The binding site on this bacterial type II toxin-antitoxin HicA family toxin posed a mixed chemical problem. Its nonpolar side chains lay among charged and polar ones, across helix, strand and loop, so an antibody Fv had to cover hydrophobic surface while satisfying nearby hydrogen-bonding groups. All structures and binding effects described here were computed by a predictive model, not measured.

Target sequence: MTRLPSPTGEEIIKALSKIGFQPVSQRGSHVKLRHVDGRTTIVPIHKGESIGKGLTAKILRDVDISKEEFLLLLSQ

Starting Fv: VH: QVQLVQSGAEVAKPGTSVKLSCKASGYTFTDYSIQWVKQRPGQGLEWIGTIDPKSGKAGYAQKFQGKATLTADKSSKTVYMHLSSLASEDSAVYYCARGINPGYIPILYWGQGTSVTVSS VL: DIVMTQSHLSMSTSLGDPVSITCKASQDIFKFLAWYQQKPGQSPRRLIYSADTRDIGVPDRFTGSGAGTDFTFTISSVQAEDLAVYYCQQYFFFPNTFGGGTKLEIK

The predicted pose of the binder on its target:
């Protein structure tokens, strides 16, 4: 059984950068990530704060990867 | 072992164009983006852009938008950079490069560089 | 675009002495910073990534530190083969800008 983790925004950005997502703009705490193929998502960054499970799931849907793929990216 | 082998030196007249190549080997070509970096003689490094060989899509630093165009040929495992409207400031060594993971940063593997000289 | 500033274009040092090279980002880039070494006539070589993580095969005398906007690259005891230009690069925001470089010269 795979549990969805509660990473920080910085950890999400680092994980998604490994598959080509990169910040392109920031408004306040909200960072817009973009892949050259056109996929985008928004990740909030607050120092030391974890991203809730609902928002994490939305981010994974935006970038079109599985929970299992995401867990691998985090552990690398 | 990962290798990026670049095409030979180019000499070109102002206003013309040149197409540089970067042949990849030692890994699955479509799994990793290729980045390009410019270095004018005696100057620092400038990041140009990146291409995702799987989708064929590219992204560019604003300075190089319209100057550089990146394409990829999956069958030959080769990335190309087209430089248009050549001027003296385009005289430089150009590197192709690859990161350690499927994303394009940070760079770990560099090609040997291709010298472009624009002279009248 | 994020501007990366290396305040010294060149630095002179003696063999065996420590040296530190600084790099400042125009915006918070957290720890998304790499350091490269480029020896005369060669392609750059990455030494440090994530601000403080050495690549495999990089000697212990090379270290990196910092986060946010202020970063430092240190060679604890300079060797003759360390003659090179050192570049920082941020890779948090697209495009991935380089610092202007710092040339290390041996007295």
């Amino acid at each position: 059984m795979t549990r969805l983790p509660s990473p920080t925004g910085e950890e999400i950005i680092k994980a998604l950068s490994k598959i080509g997502f990169q910040p392109v703009s920031q408004r306040g705490s909200h960072v817009k990530l973009r892949h050259v193929d056109g996929r985008t998502t928004i990740v909030p960054i607050h120092k030391g704060e974890s991203i809730g499970k609902g928002l994490t799931a939305k981010i994974l849907r935006d970038v079109d990867i599985s929970k299992e793929e995401f867990l691998l990216l985090l552990s690398q | 072992q990962v290798q990026l082998v670049q095409s030979g030196a180019e000499v070109a007249k102002p206003g013309t164009s040149v197409k540089l190549s970067c042949k990849a080997s030692g890994y699955t070509f479509t799994d990793y983006s290729i980045q390009w970096v410019k270095q004018r003689p005696g100057q620092g490094l400038e990041w140009i852009g990146t291409i995702d060989p799987k989708s064929g899509k590219a992204g560019y630093a604003q300075k190089f938008q319209g100057k550089a165009t990146l394409t990829a040929d999956k069958s030959s495992k080769t990335v190309y950079m087209h430089l248009s409207s050549l001027a003296s400031e385009d005289s430089a060594v150009y590197y192709c490069a690859r990161g350690i993971n499927p994303g394009y940063i940070p760079i770990l593997y560099w090609g040997q560089g291709t010298s472009v000289t624009v002279s009248s | 675009d994020i501007v990366m500033t290396q305040s010294h274009l060149s630095m002179s040092t003696s063999l065996g002495d420590p040296v530190s090279i600084t790099c400042k980002a125009s915006q918070d880039i957290f720890k998304f910073l790499a350091w490269y070494q480029q020896k005369p006539g060669q392609s750059p070589r990455r030494l440090i990534y994530s601000a403080d993580t050495r690549d495999i095969g990089v000697p212990d005398r090379f270290t990196g530190s910092g986060a946010g906007t202020d970063f430092t690259f240190t060679i604890s005891s300079v060797q003759a083969e360390d003659l090179a230009v050192y570049y920082c690069q941020q890779y948090f925001f697209f495009p991935n800008t380089f610092g202007g470089g710092t040339k290390l010269e041996i007295k």

Residues were numbered sequentially along each chain, not by an antibody scheme. Each candidate was built from, and compared with, the running best, initially the starting Fv.

The first candidate carried heavy-chain D52Y/N101S. Heavy-chain D52 had rested against target H35, close to the like charge of target D37, and heavy-chain N101 against target K18. Predicted affinity decreased. The tyrosine reached target H35 and V36, but the serine found no stable partner. Heavy-chain Y104 also left target G20 and Q22, and light-chain F92 lost its backbone hydrogen bond to Q22. These losses may have outweighed any relief of charge repulsion.

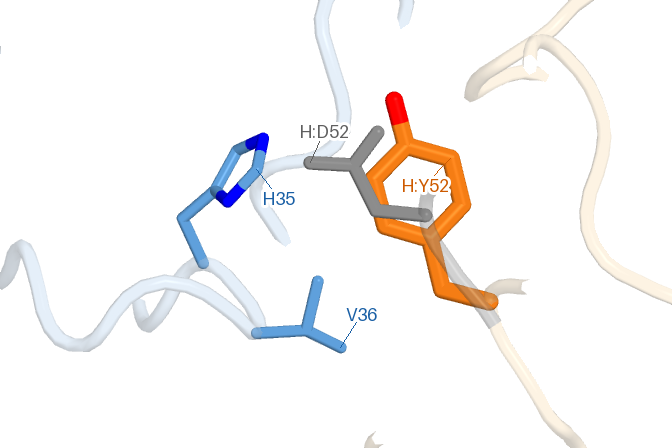
Heavy-chain D52Y is shown with target H35 and V36, with the old side chain gray, the new one orange and target residues blue, as in all close-ups. Each close-up shows one of several predicted models, with close polar atoms joined by dashes; the discussion ignores those that don't recur across predictions.

Heavy-chain I105Y altered a CDR-H3 residue that had no consistent contact with the target. It was computed to be unfavorable. The tyrosine lay against target S17 and Q22 and hydrogen-bonded to the backbone of target F21, while the light-chain F92 bond to Q22 disappeared. The added ring may have disturbed the arrangement around Q22.

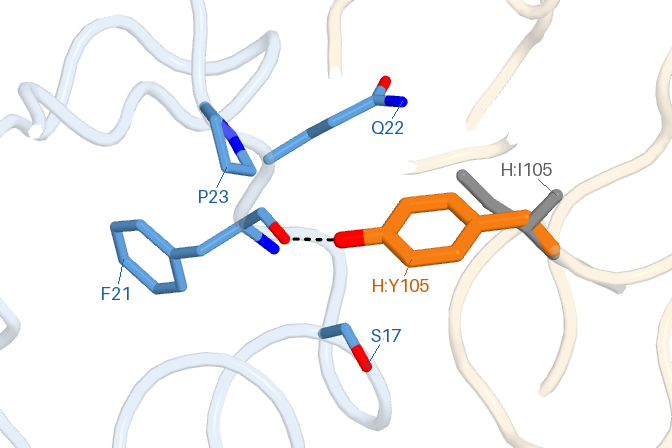
Heavy-chain I105Y is shown with target S17, F21, Q22 and P23.

Light-chain F94Y added a hydroxyl to a CDR-L3 ring that covered target Q22, in a residue joined to target P23 by a backbone-to-backbone hydrogen bond. Predicted affinity decreased sharply, and the Fv could no longer be placed reliably. The position may have had little tolerance for extra length or polarity at the ring tip.

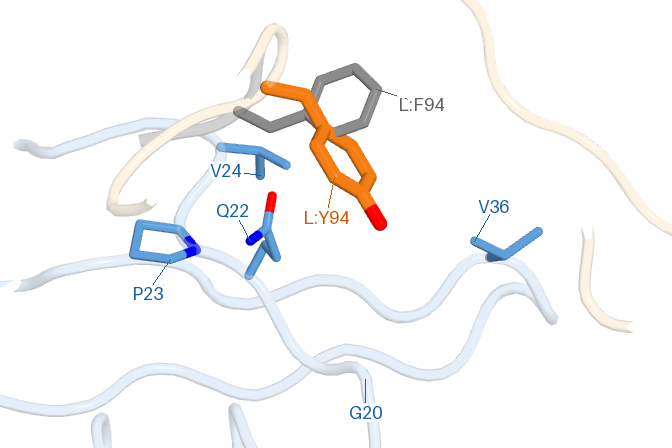
Light-chain F94Y is shown with target G20, Q22, P23, V24 and V36.

Heavy-chain A58Y was paired with light-chain F30M. The alanine had only grazed target V36, whereas the phenylalanine sat against target E10 and I45. The pair was computed to be unfavorable. The tyrosine made no lasting contact, and the methionine kept both partners. A flexible chain may have covered this patch less well than a ring, although the contacts did not explain the result.

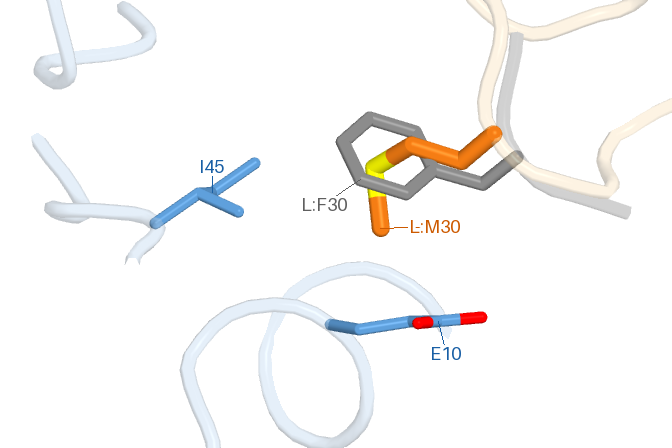
Light-chain F30M is shown with target E10 and I45.

Light-chain F32Y/F92Q changed two rings flanking target I13. Light-chain F32 also touched target K14, while light-chain F92 touched target P23 and bonded through its backbone to Q22. A large decrease in predicted affinity followed, with no dependable binding orientation. Both replacements brought polar groups to a largely nonpolar patch, a plausible cost that could not be assigned to either alone.

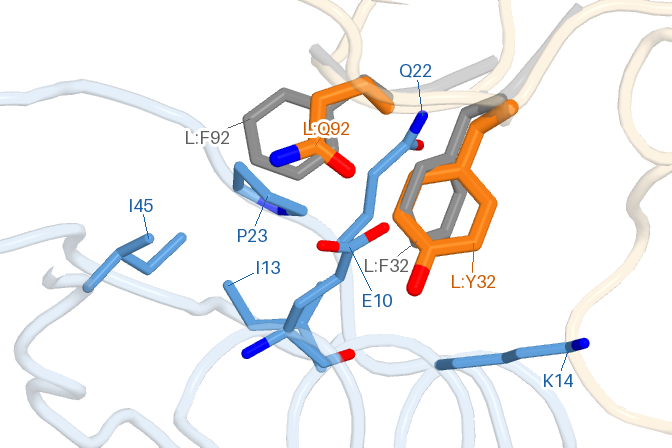
Light-chain F32Y/F92Q, overlaid on the earlier pose, is shown with target E10, I13, K14, Q22, P23 and I45.

The next candidate combined heavy-chain S33L/I105Y with light-chain F30Y. Neither heavy-chain residue had engaged the target consistently, and light-chain F30 lay on target E10 and I45. Predicted affinity increased, and all three replacements entered the running best. The leucine brushed target G20, H35 and V36, and light-chain Y30 retained E10 and I45, although heavy-chain K57 left V36. Heavy-chain Y105 now lay against target K14 and K18, whose long aliphatic segments can support a ring. Since I105Y alone had been unfavorable, the gain apparently depended on its companions, but their shares were unresolved.

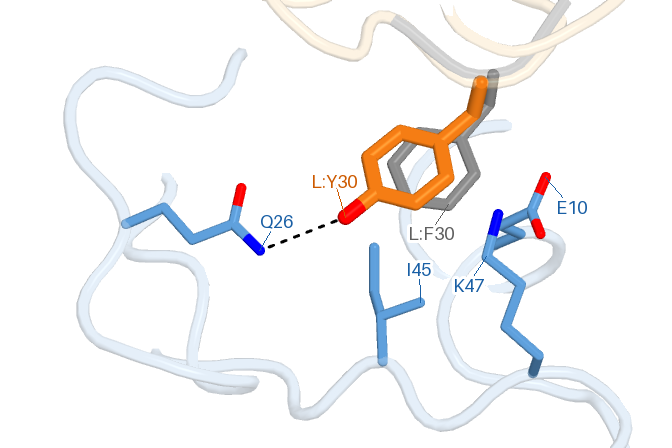
Light-chain F30Y is shown with target E10, Q26, I45 and K47.

Heavy-chain P102T and light-chain F92I replaced a proline that skimmed target K18 and I19 and the ring on target I13 and P23. The combination was computed to be strongly unfavorable, leaving the position of the Fv uncertain. Removing proline may have loosened CDR-H3, or the branched isoleucine may have been a poor substitute for a flat ring despite being hydrophobic.

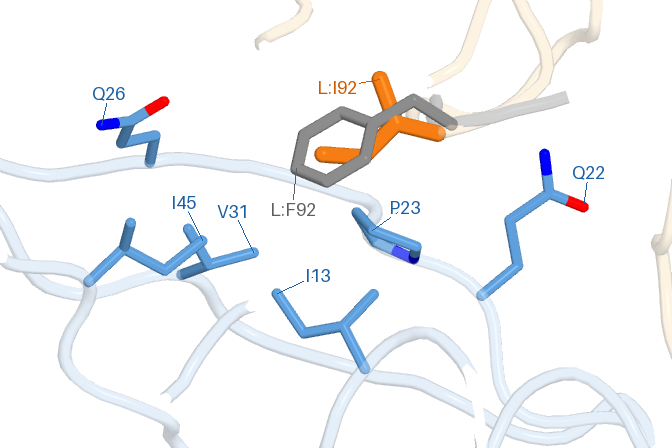
Light-chain F92I is shown with target I13, Q22, P23, Q26, V31 and I45.

Light-chain F93W enlarged a ring lying along target P23, S25 and Q26. This was computed to be favorable and was carried forward. The tryptophan kept those contacts, added target V24 and formed a backbone hydrogen bond to target Q22. As the only replacement, it accounted for the gain, probably because the broad indole covered more of the strand.

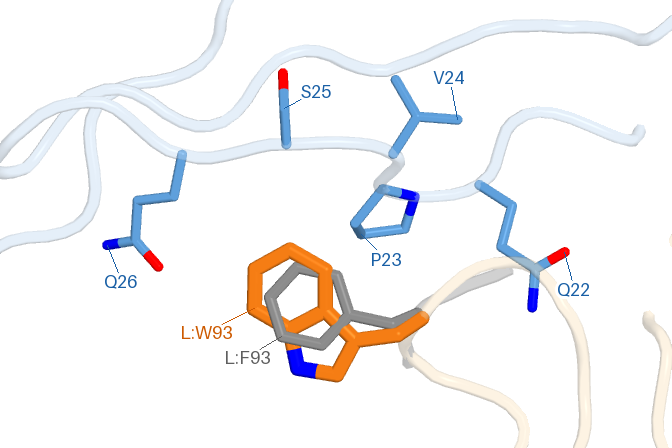
Light-chain F93W is shown with target Q22, P23, V24, S25 and Q26.

Light-chain N96K exchanged an amide hydrogen-bonded to target Q22 for a long, charged side chain. Predicted affinity decreased markedly. The lysine hardly reached Q22, and light-chain F92 lost its backbone bond to the same residue. The short, neutral asparagine appeared better matched to the glutamine in both length and bonding geometry.

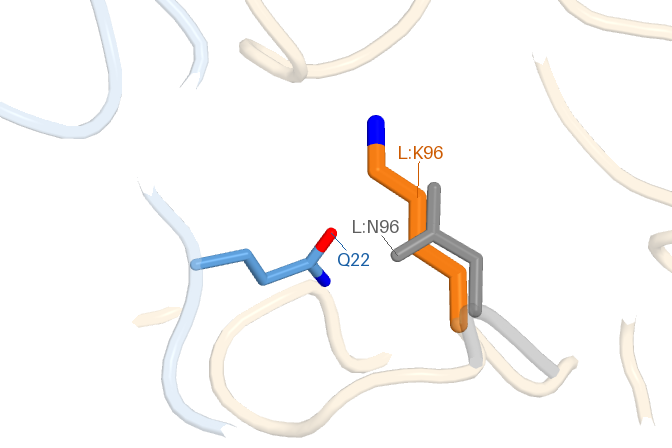
Light-chain N96K is shown with target Q22.

Heavy-chain N101Y/Y105W was tested with light-chain W93L. Heavy-chain N101 touched target K18, heavy-chain Y105 had no persistent contact in the model of this running best, and light-chain W93 spanned target P23 to Q26 while bonding to Q22. The set was computed to be highly unfavorable. Heavy-chain Y101 kept K18, and heavy-chain W105 met target K14 and hydrogen-bonded to S17. Further bonds linked heavy-chain G103 to target S17 and light-chain Q27 to target Q26. However, the leucine gave up Q22 and Q26, heavy-chain D52 left target H35, and heavy-chain K57 lost a bond to the target D37 backbone. Reduced strand coverage and a displaced CDR-H2 may have outweighed the additions.

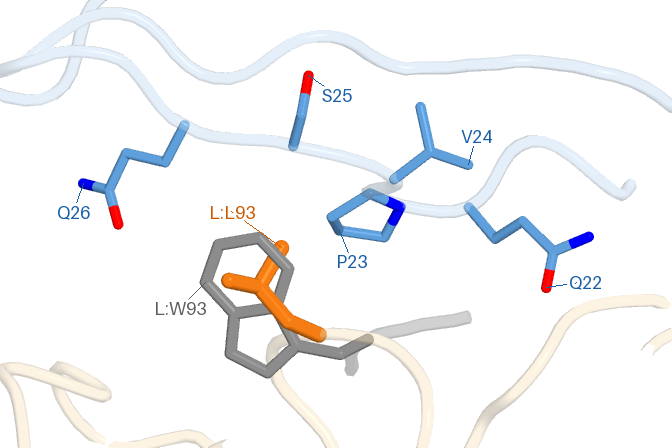
Light-chain W93L is shown with target Q22, P23, V24, S25 and Q26.

Heavy-chain G103D and light-chain Y91P/F94T altered residues whose backbones hydrogen-bonded to target K18, Q22 and P23, respectively. Predicted affinity decreased steeply, and no credible complex emerged. Replacing glycine or introducing proline restricts backbone conformation, so either could have misaligned these bonds. The threonine also removed the ring over Q22.

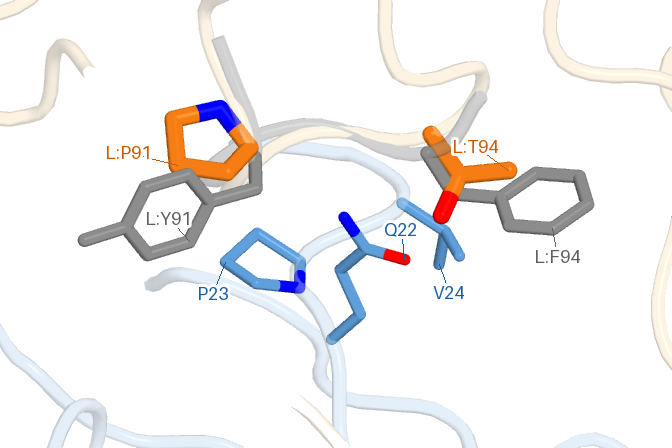
Light-chain Y91P/F94T, overlaid on the earlier pose, is shown with target Q22, P23 and V24.

Light-chain F32L substituted an aliphatic side chain for the ring on target I13 and K14. The result was a large decrease in predicted affinity. The leucine held no stable contact, light-chain Y30 lost target I45, and heavy-chain K57 lost its bond to the target D37 backbone. The phenylalanine's reach and flat face probably helped seat the whole Fv against this helix.

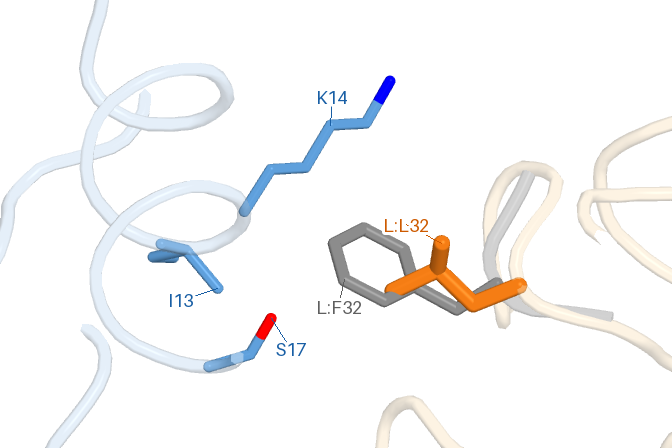
Light-chain F32L is shown with target I13, K14 and S17.

Heavy-chain L33W/T50M was combined with light-chain F92I. Both heavy-chain residues had grazed target V36, with the leucine also near target G20 and H35, while the phenylalanine covered target I13 and P23. This candidate was computed to be strongly unfavorable and had no well-defined pose. Crowding near V36 was one possible cause. The recurrence of F92I in such a result also implicated that ring, although it was never changed alone.

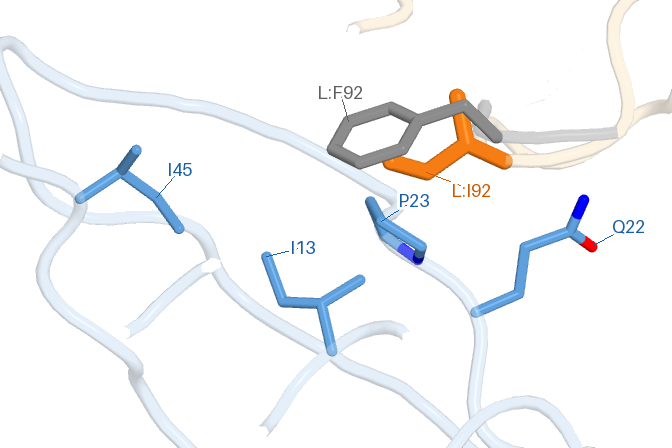
Light-chain F92I is shown with target I13, Q22, P23 and I45.

Heavy-chain I100S/N101S placed two small polar residues in CDR-H3, where the isoleucine had no regular partner and the asparagine lay against target K18. Predicted affinity increased, and the pair joined the running best. Heavy-chain S101 hydrogen-bonded to the K18 backbone, heavy-chain T50 settled on target V36, and heavy-chain S100 remained out of contact. Backbone bonds were lost from heavy-chain Y104 to target S17 and from light-chain F92 and W93 to target Q22, so these were evidently dispensable in the model. Smaller residues may have let the loop fit the helix more closely. N101S had made no such bond alongside D52Y, suggesting that its effect depended on context.

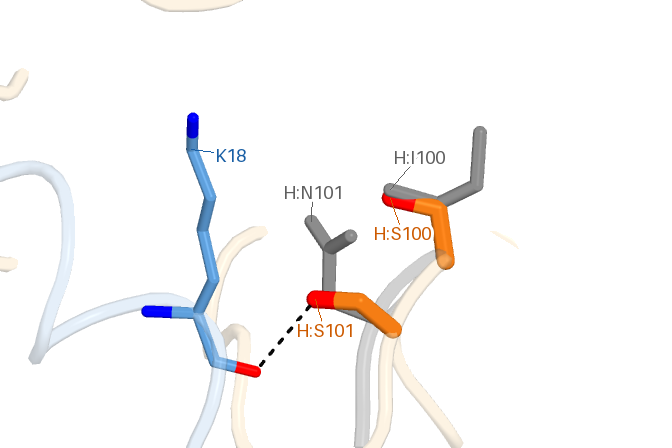
Heavy-chain I100S/N101S is shown with target K18.

Heavy-chain G103E/Y105L was accompanied by light-chain W93F. The glycine bonded to the target K18 backbone, the tyrosine now rested on target Q22, and the tryptophan covered target P23 to Q26. Predicted affinity decreased greatly, and the binding mode became indeterminate. Phenylalanine at light-chain 93 had supported a complex earlier, which cast suspicion on the heavy-chain replacements. As with G103D, a side chain may have obstructed the close backbone approach, but neither replacement was isolated.

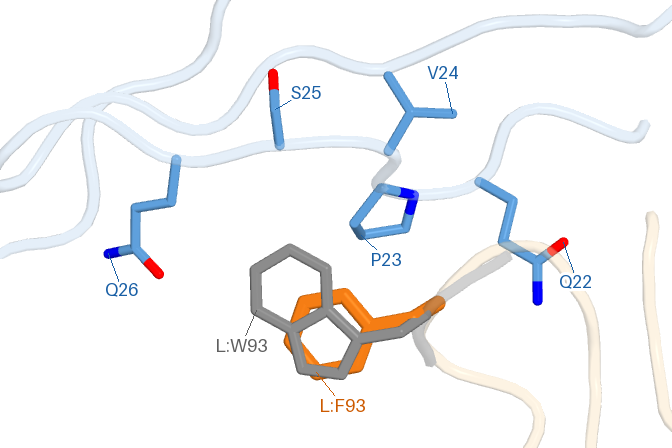
Light-chain W93F, overlaid on the earlier pose, is shown with target Q22, P23, V24, S25 and Q26.

Light-chain F94Y/N96G changed both the ring covering target Q22 and the amide bonded to it. The pair was computed to be very unfavorable. The tyrosine kept Q22 and the backbone bond to target P23 and added target V24, but the glycine made only marginal contact with Q22. Heavy-chain Y104 shifted its packing from target K18 to Q22 and bonded there. Glycine may have made room for the tyrosine, at the price of the asparagine's hydrogen bond.

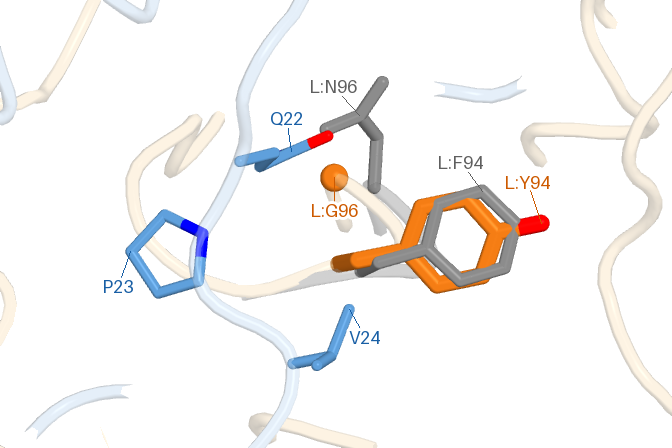
Light-chain F94Y/N96G is shown with target Q22, P23 and V24.

Light-chain N96H put an imidazole in place of the amide bonded to target Q22. Predicted affinity decreased substantially. The histidine nevertheless kept a hydrogen bond to Q22 and also pressed against it, while heavy-chain D52 moved from target H35 to V36 and heavy-chain Y105 gained target G20. The contacts gave no clear explanation, but together with the lysine and glycine results, they suggested that size and geometry mattered as well as bonding capacity.

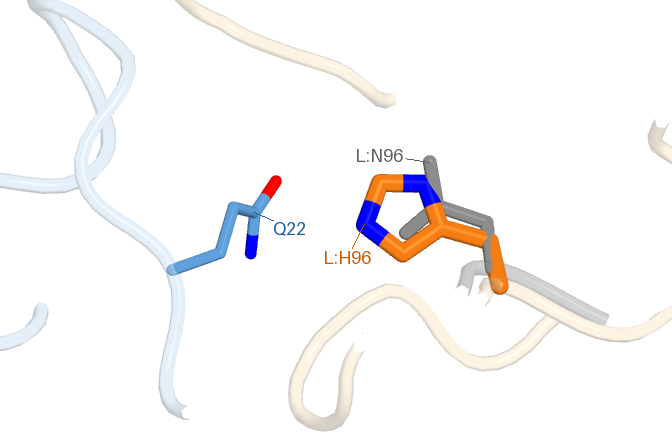
Light-chain N96H is shown with target Q22.

The best design overall carried heavy-chain S33L/I100S/N101S/I105Y and light-chain F30Y/F93W. Its interface was modelled with confidence, and its predicted affinity was much higher than that of the starting Fv.

Final Fv: VH: QVQLVQSGAEVAKPGTSVKLSCKASGYTFTDYLIQWVKQRPGQGLEWIGTIDPKSGKAGYAQKFQGKATLTADKSSKTVYMHLSSLASEDSAVYYCARGSSPGYYPILYWGQGTSVTVSS VL: DIVMTQSHLSMSTSLGDPVSITCKASQDIYKFLAWYQQKPGQSPRRLIYSADTRDIGVPDRFTGSGAGTDFTFTISSVQAEDLAVYYCQQYFWFPNTFGGGTKLEIK

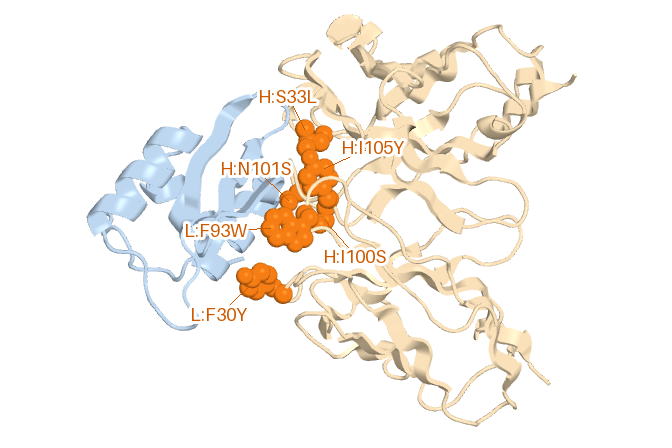
The final complex is shown with the target pale blue, the binder pale orange and side chains that differ from the start as orange spheres.

Overall, the predictions favored an aromatic light-chain surface: Y30 on target E10 and I45, F32 on target I13 and K14, F92 on target I13 and P23, F94 on target Q22, and the larger W93 along the target strand from P23 to Q26. Target Q22 was best served by the compact amide of light-chain N96, with backbone bonds from light-chain Y91 and F94 securing Q22 and P23. In the heavy chain, the predictions favored small residues at S100, S101 and G103, the latter two joining Y104 in bonding to the target K18 backbone. Heavy-chain Y105 lay on target Q22, while heavy-chain T50, D52 and K57 held the target's H35 to D37 segment, despite the like charges of D52 and D37.

The clearest replacements to avoid, each unfavorable on its own in the model, were leucine at light-chain 32, tyrosine at light-chain 94, and lysine or histidine at light-chain 96. Evidence from combinations also weighed against removing the ring at light-chain 92 or adding an acidic side chain at heavy-chain 103. New contacts alone did not ensure higher predicted affinity, particularly when established ones were displaced.